# Designing a minibinder for a Polaromonas acyl carrier protein

The site on this target, the meromycolate extension acyl carrier protein from Polaromonas, poses a problem of mixed chemistry. A helix exposes leucine, isoleucine and phenylalanine side chains among carboxylates, and beside it runs a loop of prolines and polar residues. Covering nonpolar surface is generally favorable, but taking water away from nearby charges is costly.

Target sequence: MNSDLINLFAETFDIAPDKLVPEATLESLGLDSLATIEFLFQIEDKFGIQIPDRASPPRTLGEMVALIAPLMPLVPDSDKAAAD

Starting binder, 94 residues: SSLARRALQREIDRIGDLLFAAGFAAARYTRLILGARAAGKRDRAVEERRIQGLRDAVEELERVVGEAPPEIADEVRRVHAFFLAALREIEANA

Here is the predicted structure of the unmutated complex.
Amino acid sequence: MNSDLINLFAETFDIAPDKLVPEATLESLGLDSLATIEFLFQIEDKFGIQIPDRASPPRTLGEMVALIAPLMPLVPDSDKAAAD
Amino acid sequence: SSLARRALQREIDRIGDLLFAAGFAAARYTRLILGARAAGKRDRAVEERRIQGLRDAVEELERVVGEAPPEIADEVRRVHAFFLAALREIEANA
């Protein structure tokens, strides 16, 4: 699950895998606010999930994964386990 | 001083949070409006509510432009300009 997210992120932004550490700031990886927002909507579309509109902006790759991962582990129908 | 640096960083973070919240909302409304138009499923009342949501988000972005410290000002201006242009295009095709 997390490796799928990391792979998609790396592919989307053409980032070398050795830079993909949890403490890396999104800015250091080349993402501005618009790019971050666009990626989150790409994730919504690909996995059929809805990221909460009250979510704090992620500042690091680890924060982005932490925001998304609870929403993703299975097809989002009636399974609430991912939210925890 | 370290106090001044921390205070500036807190203000940058606060503005960044406001920027993200308004930008995310603007993006969601833009996608909803354009998606419905592309699918040929325009409901006048629904679209008008979504356009108002986008207007409100763009107004919030404008306020954030006025408050942004120099360290983040260019980024805030870019986000505001992007969604203002989207709003104007959407209104031109309303």

Every verdict on binding here comes from a prediction, and the structures too are computed rather than measured. All mutations are in the binder, and each mutant is built on and compared with the baseline, the best design so far.

## 1. F20H and V79Q

Binder Phe20, on helix 1, lies against target Ile37, Leu40, Pro57 and Pro58, while Val79, on helix 3, touches target Leu34. The calculation strongly disfavors this mutant. It yields no reliable bound structure, so new contacts cannot be read. Both mutations bring polar groups to nonpolar surface, a plausible cause, though their effects cannot be separated.

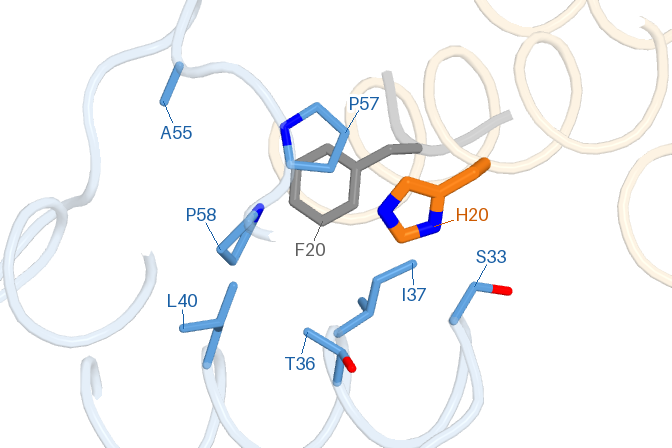
F20H near target Ile37, Leu40, Pro57 and Pro58, with the old side chain gray, the new one orange and target residues blue. Here and below, any dashes link polar atoms that lie close in one sampled model; the text counts only contacts that most of the models share.

## 2. F24Y and F82H

On binder helix 1, Phe24 contacts target Ile37, Leu40, Phe41, Ile51 and Asp53; on helix 3, Phe82 meets target Leu34. The predicted effect is negative. Tyr24 hydrogen-bonds to target Glu44 but loses Asp53, and His82 still touches Leu34. The new bond may not repay the cost of partly burying polar groups.

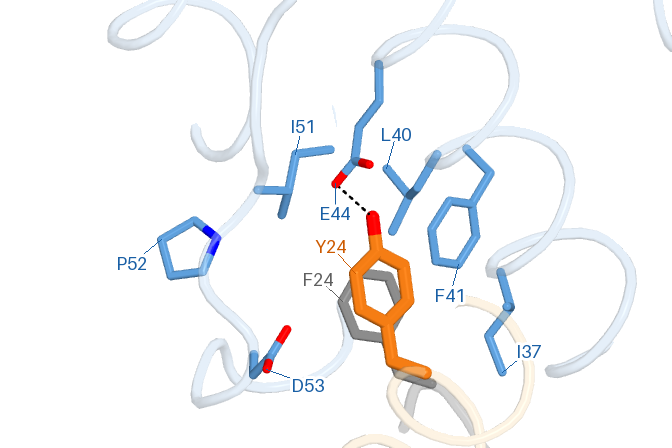
F24Y among target Ile37, Leu40, Phe41, Glu44 and Ile51.

## 3. D17E and F20T

Binder Asp17, on helix 1, touches target Pro57 and forms a salt bridge with Arg59, next to the nonpolar patch covered by binder Phe20. Lengthening the acid and exchanging the ring for threonine has a large negative predicted effect. The binder can no longer be placed with confidence. As in mutant 1, losing Phe20 is a likely cause, but again it does not change alone.

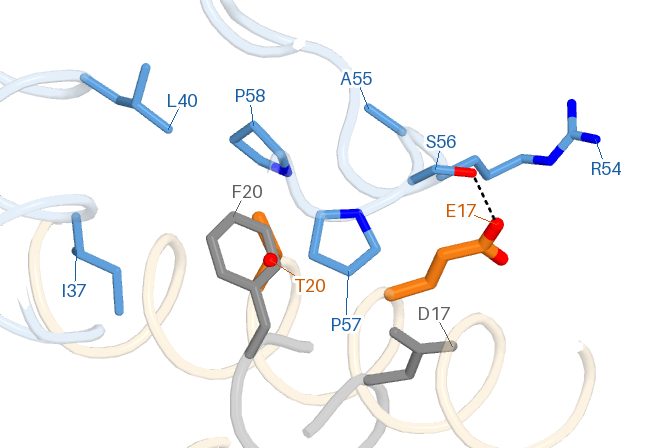
F20T and D17E beside target Ile37, Leu40, Ser56 and Pro57.

## 4. E75N and R78A

On binder helix 3, Glu75 rests against target Ser33 and hydrogen-bonds to its side chain and backbone, while Arg78 only grazes target Asp32. This pair is disfavored by the calculation. Asn75 keeps the side-chain bond alone, and Ala78 brushes target Leu34. The shorter amide may be unable to reach the backbone.

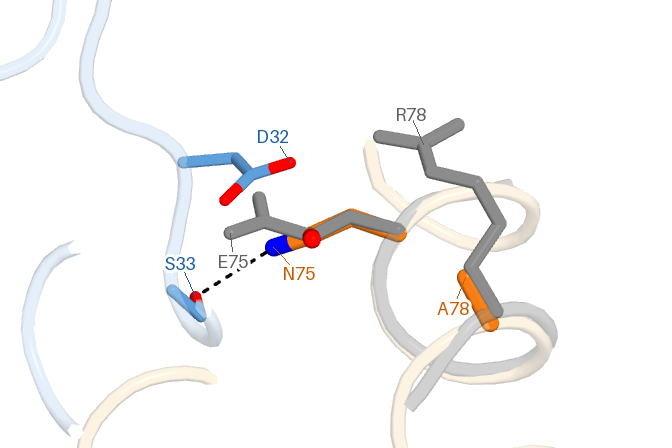
E75N and R78A with target Asp32 and Ser33.

## 5. R28G and R31K

Both arginines lie on binder helix 1, against target Phe41. Arg28 also touches target Gln50, pairs with Glu44 and hydrogen-bonds to the Ile51 backbone; Arg31 pairs with target Asp45. The predicted effect is strongly negative, and no dependable complex emerges. Glycine removes the side chain behind the Arg28 interactions and tends to weaken helices. It seems the likelier culprit, although lysine may also fit less well than arginine.

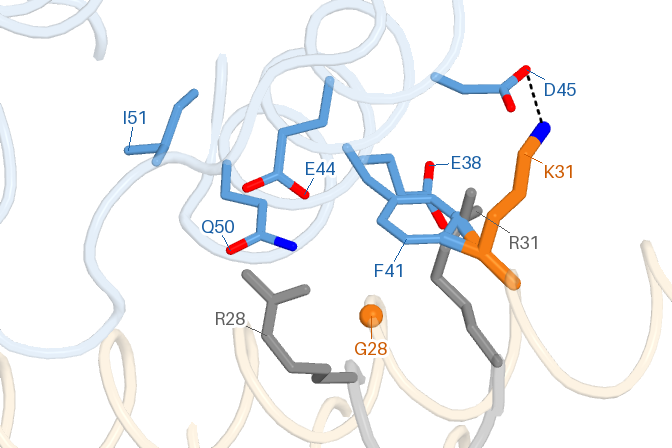
R28G and R31K facing target Phe41, Glu44, Asp45 and Ile51.

## 6. G16N and E75H

Binder Gly16, on helix 1, scarcely reaches target Pro57, and binder Glu75 holds target Ser33. The calculation disfavors the change. Asn16 makes only glancing contact with Ser33. His75 touches target Asp32 and Ser33 and keeps the backbone hydrogen bond, but not the bond to the serine hydroxyl. Binder Val79 also leaves target Leu34, suggesting a looser fit at this end of the site.

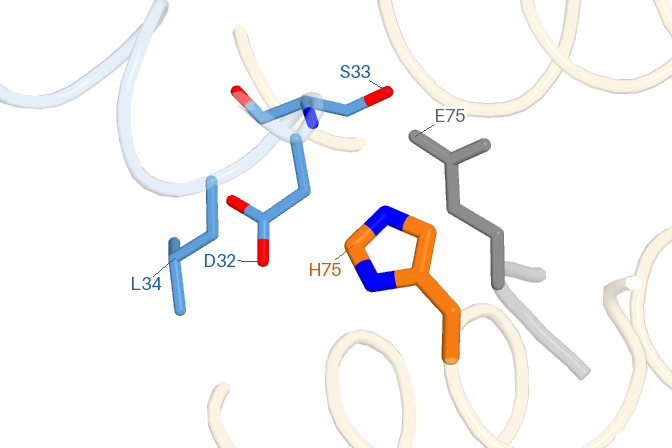
E75H next to target Asp32, Ser33 and Leu34.

## 7. A25K and F82K

Binder Ala25, on helix 1, has no lasting target contact, whereas Phe82 leans on target Leu34. The double lysine mutant is favored by the calculation and becomes the baseline.

Lys82 still touches Leu34 and adds a salt bridge to target Glu38, while Lys25 just reaches target Asp53. Binder Asp17 and Phe20 gain contact with target Ser56, and binder Ala21 with target Ala55. Lysine probably suits position 82 because its methylenes can cover the leucine while its amine meets the acid, though neither mutation is tested alone.

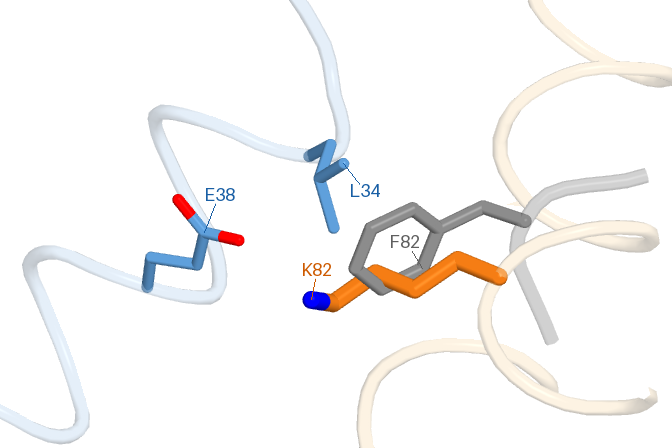
F82K with target Leu34 and Glu38.

## 8. A27M and G35R

Both positions are on binder helix 1, where Ala27 touches target Phe41 and Gly35 makes no regular contact. The predicted effect is positive, so these mutations join the lysines in the baseline.

Met27 spans target Ile37 and Phe41, and Arg35 forms a salt bridge with target Asp45. Fuller coverage of the nonpolar face, added charge pairing and the removal of a glycine from a helix could each contribute.

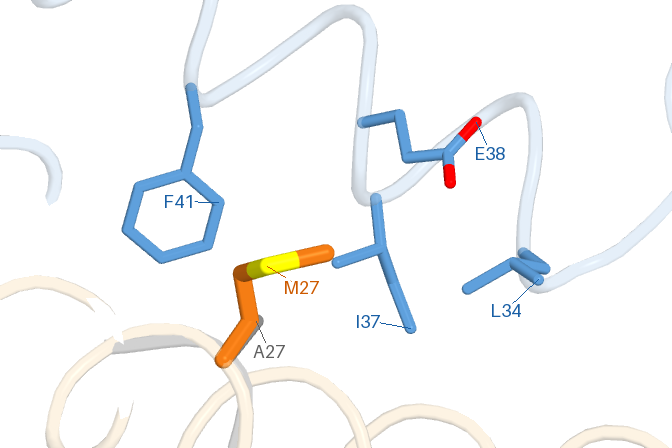
A27M beside target Leu34, Ile37, Glu38 and Phe41.

## 9. L19I and F20M

Binder Leu19, on helix 1, touches target Ser33, and its neighbor Phe20 now covers target Ile37, Leu40, Ser56 and Pro57. This mutant is disfavored by the calculation.

Ile19 keeps Ser33. Met20 retains Ile37 and Pro57 but trades Leu40 and Ser56 for target Ser33 and Thr36. Contacts with the target loop rearrange: binder Ala21 loses Ala55, for example, while binder Asp13 gains Arg59. A flexible chain may seat the helix less well than a broad nonpolar ring, and the branched isoleucine could add strain.

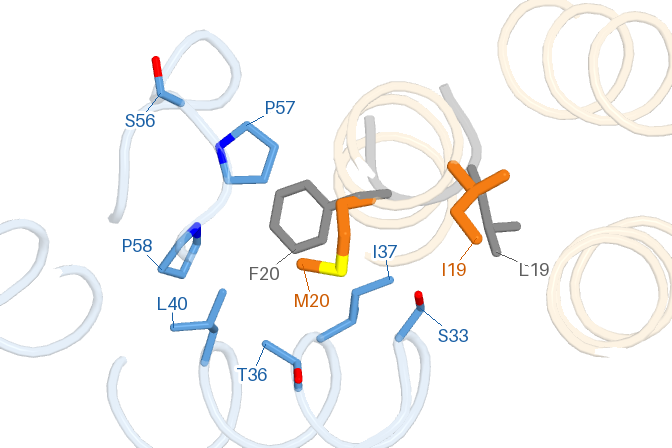
F20M and L19I near target Ser33, Thr36, Ile37, Leu40 and Pro57.

## 10. R78L and F83L

In the current baseline, binder Arg78 forms a salt bridge with target Asp32, and Phe83, also on helix 3, touches target Leu34. The predicted effect is about neutral, and the baseline stays. Leu83 loses steady contact, but binder Leu78 and Val79 now meet Leu34, and binder Glu75 no longer sits close to the like-charged Asp32. Gains and losses may cancel.

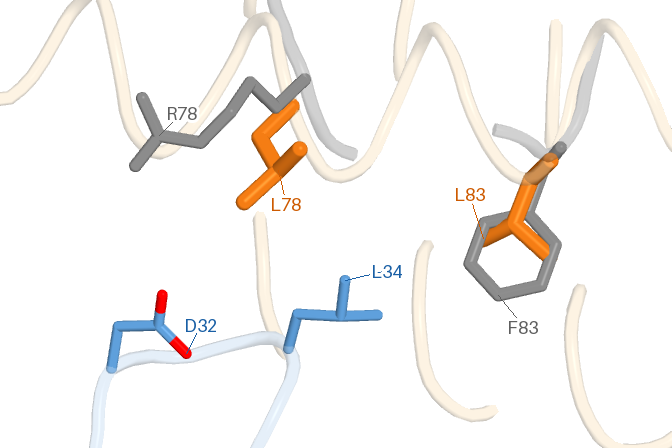
R78L and F83L with target Asp32 and Leu34.

## 11. R78N and R88E

This mutant replaces binder Arg78, the partner of target Asp32, and Arg88, a helix 3 residue without steady target contact. The calculation shows no real preference, so neither mutation is kept. Neither new side chain engages the target, which suggests that the Asp32 salt bridge adds little.

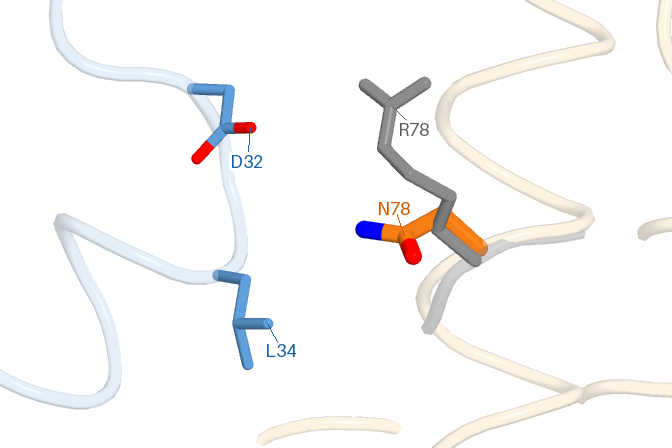
R78N near target Asp32 and Leu34.

## 12. F24L and K82G

Binder Phe24 sits against target Leu40, Phe41, Ile51 and Asp53, and binder Lys82 links target Leu34 and Glu38. Replacing them has a negative predicted effect. Leu24 touches target Ile37, Phe41 and Asp53 but misses Leu40 and Ile51, while Gly82 has no steady contact. Lost packing and the missing Glu38 pairing probably outweigh a new salt bridge from binder Arg28 to Asp53.

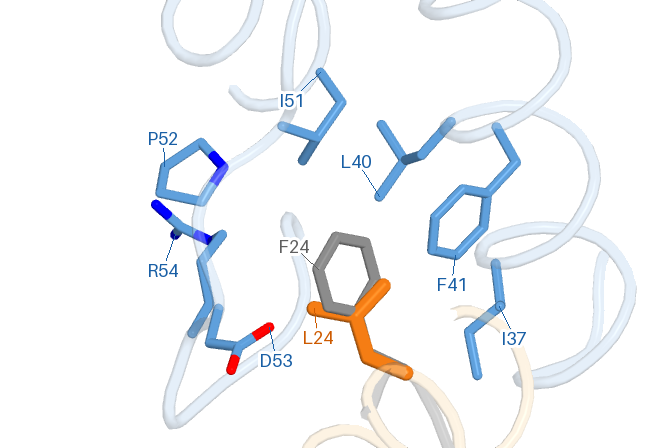
F24L among target Ile37, Leu40, Phe41, Ile51 and Asp53.

## 13. F83Y and L84K

On binder helix 3, Phe83 contacts target Leu34, and Leu84 has no regular partner on the target. The prediction is essentially unchanged, and the baseline stands. Tyr83 preserves the Leu34 contact and Lys84 stays out of the interface, so the added hydroxyl appears tolerated. Changes elsewhere, including binder Met27 reaching target Glu38, bring no net gain.

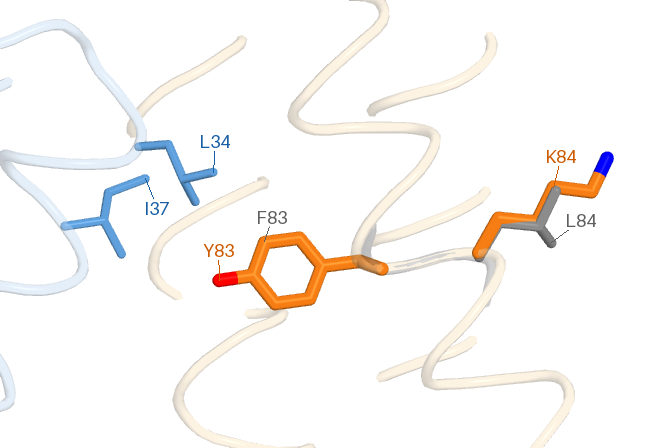
F83Y and L84K with target Leu34 and Ile37.

## 14. A7E and R78N

Binder Ala7, early in helix 1, lies outside the interface, while Arg78 pairs with target Asp32. The calculation neither favors nor disfavors the mutant, and it is not carried forward. Glu7 finds no target partner, and Asn78 only skims target Leu34. As in mutant 11, the Asp32 salt bridge looks dispensable.

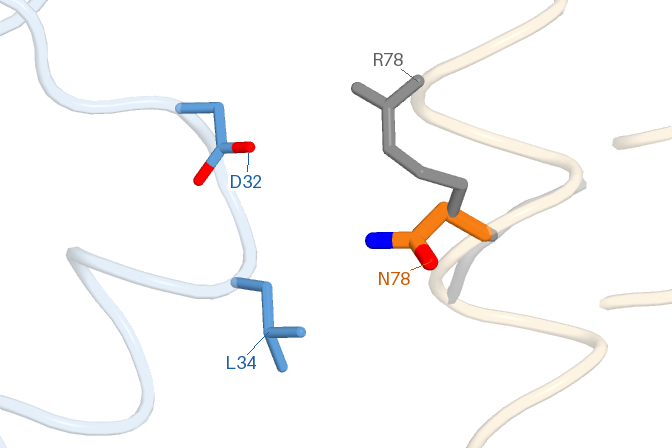
R78N alongside target Asp32 and Leu34.

## 15. K25A and K82F

Here the binder's starting residues replace Lys25, which touches target Asp53, and Lys82, which meets target Leu34 and Glu38. The reversal is disfavored by the calculation. Ala25 loses Asp53, and Phe82 keeps Leu34 but cannot pair with Glu38. The lysines as a pair therefore still appear useful with binder Met27 and Arg35 present, probably by complementing the target's acids.

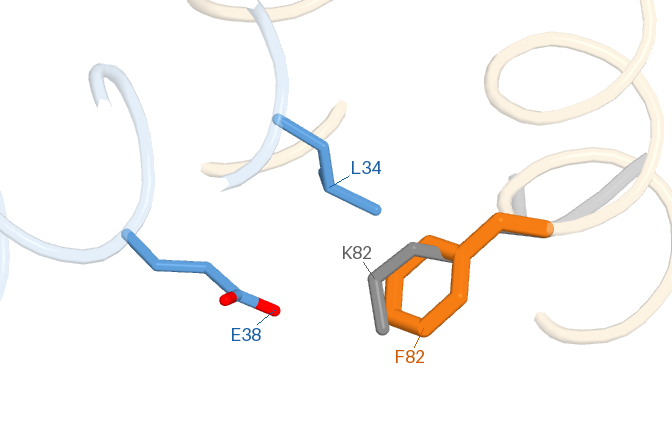
K82F beside target Leu34 and Glu38.

## 16. R28Q and E75K

Binder Arg28 engages target Phe41, Glu44, Gln50 and the Ile51 backbone. Binder Glu75 hydrogen-bonds to target Ser33 but lies near the negative charge of Asp32. The predicted effect is large and negative, leaving no trustworthy bound structure to inspect. Glutamine cannot form the Glu44 salt bridge, and the lysine side chain cannot accept hydrogen bonds as glutamate does. Either loss could matter, consistent with mutants 4, 5 and 6.

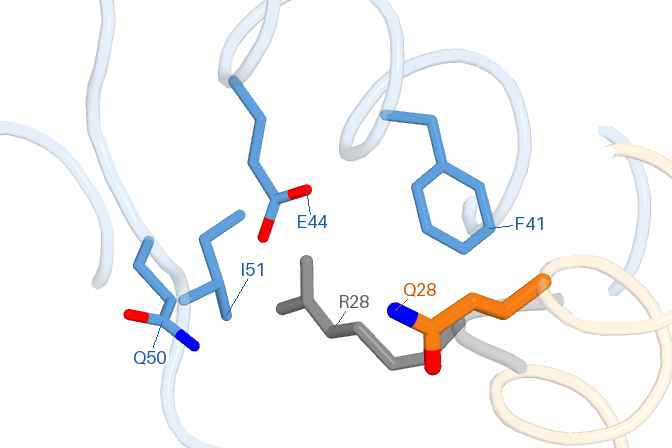
R28Q facing target Phe41, Glu44, Gln50 and Ile51.

## 17. A21S and D43R

Binder Ala21, on helix 1, touches target Ala55, and Asp43 occupies a binder loop with no steady target contact. The predicted effect is negligible, and the baseline is retained. Ser21 keeps the Ala55 contact, while Arg43 finds no partner. Extra positive charge away from the interface seems to offer little.

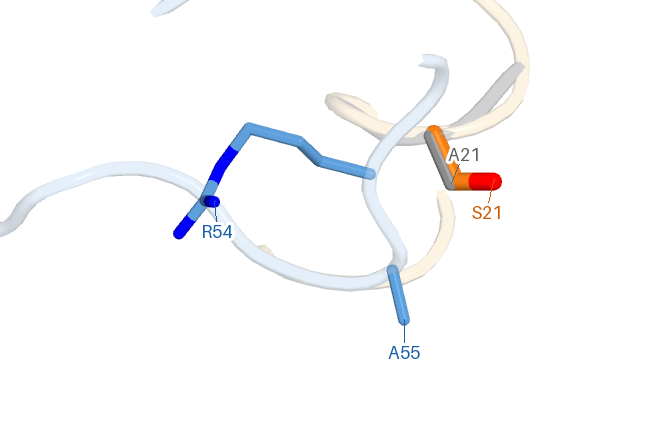
A21S with target Arg54 and Ala55.

## The resulting design

The best design is mutant 8, which carries A25K, A27M, G35R and F82K. The calculation strongly favors it over the starting binder and predicts its interface with confidence.

Final sequence: SSLARRALQREIDRIGDLLFAAGFKAMRYTRLILRARAAGKRDRAVEERRIQGLRDAVEELERVVGEAPPEIADEVRRVHAKFLAALREIEANA

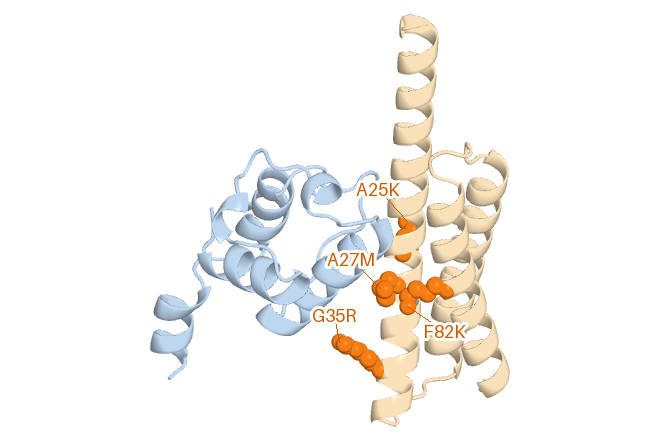
The final complex, with the target pale blue, the binder pale orange and side chains that differ from the start as orange spheres.

## What this target wants from a binder

Because the mutations come in pairs, preferences at single positions are inferences. The predictions favor a nonpolar center on binder helix 1, with Phe20, Phe24 and Met27 covering target Ile37, Leu40, Phe41 and the adjoining loop.

Around that center, they favor long basic side chains that reach particular acids: binder Arg28 for target Glu44, binder Arg31 and Arg35 for target Asp45, binder Lys82 for target Glu38, and binder Lys25 near target Asp53. Arg28, Arg31 and Lys82 also cover nonpolar surface, answering both sides of the site's chemistry. Acids have a place too, with binder Glu75 hydrogen-bonding to target Ser33 and binder Asp17 pairing with target Arg59.

The changes to avoid, by these predictions, are smaller or more polar residues at binder positions 20 and 24, replacement of Arg28 or Glu75, and loss of Lys82. Positions 21, 78 and 83 tolerate the substitutions tried, and charge changes outside the interface show no predicted benefit.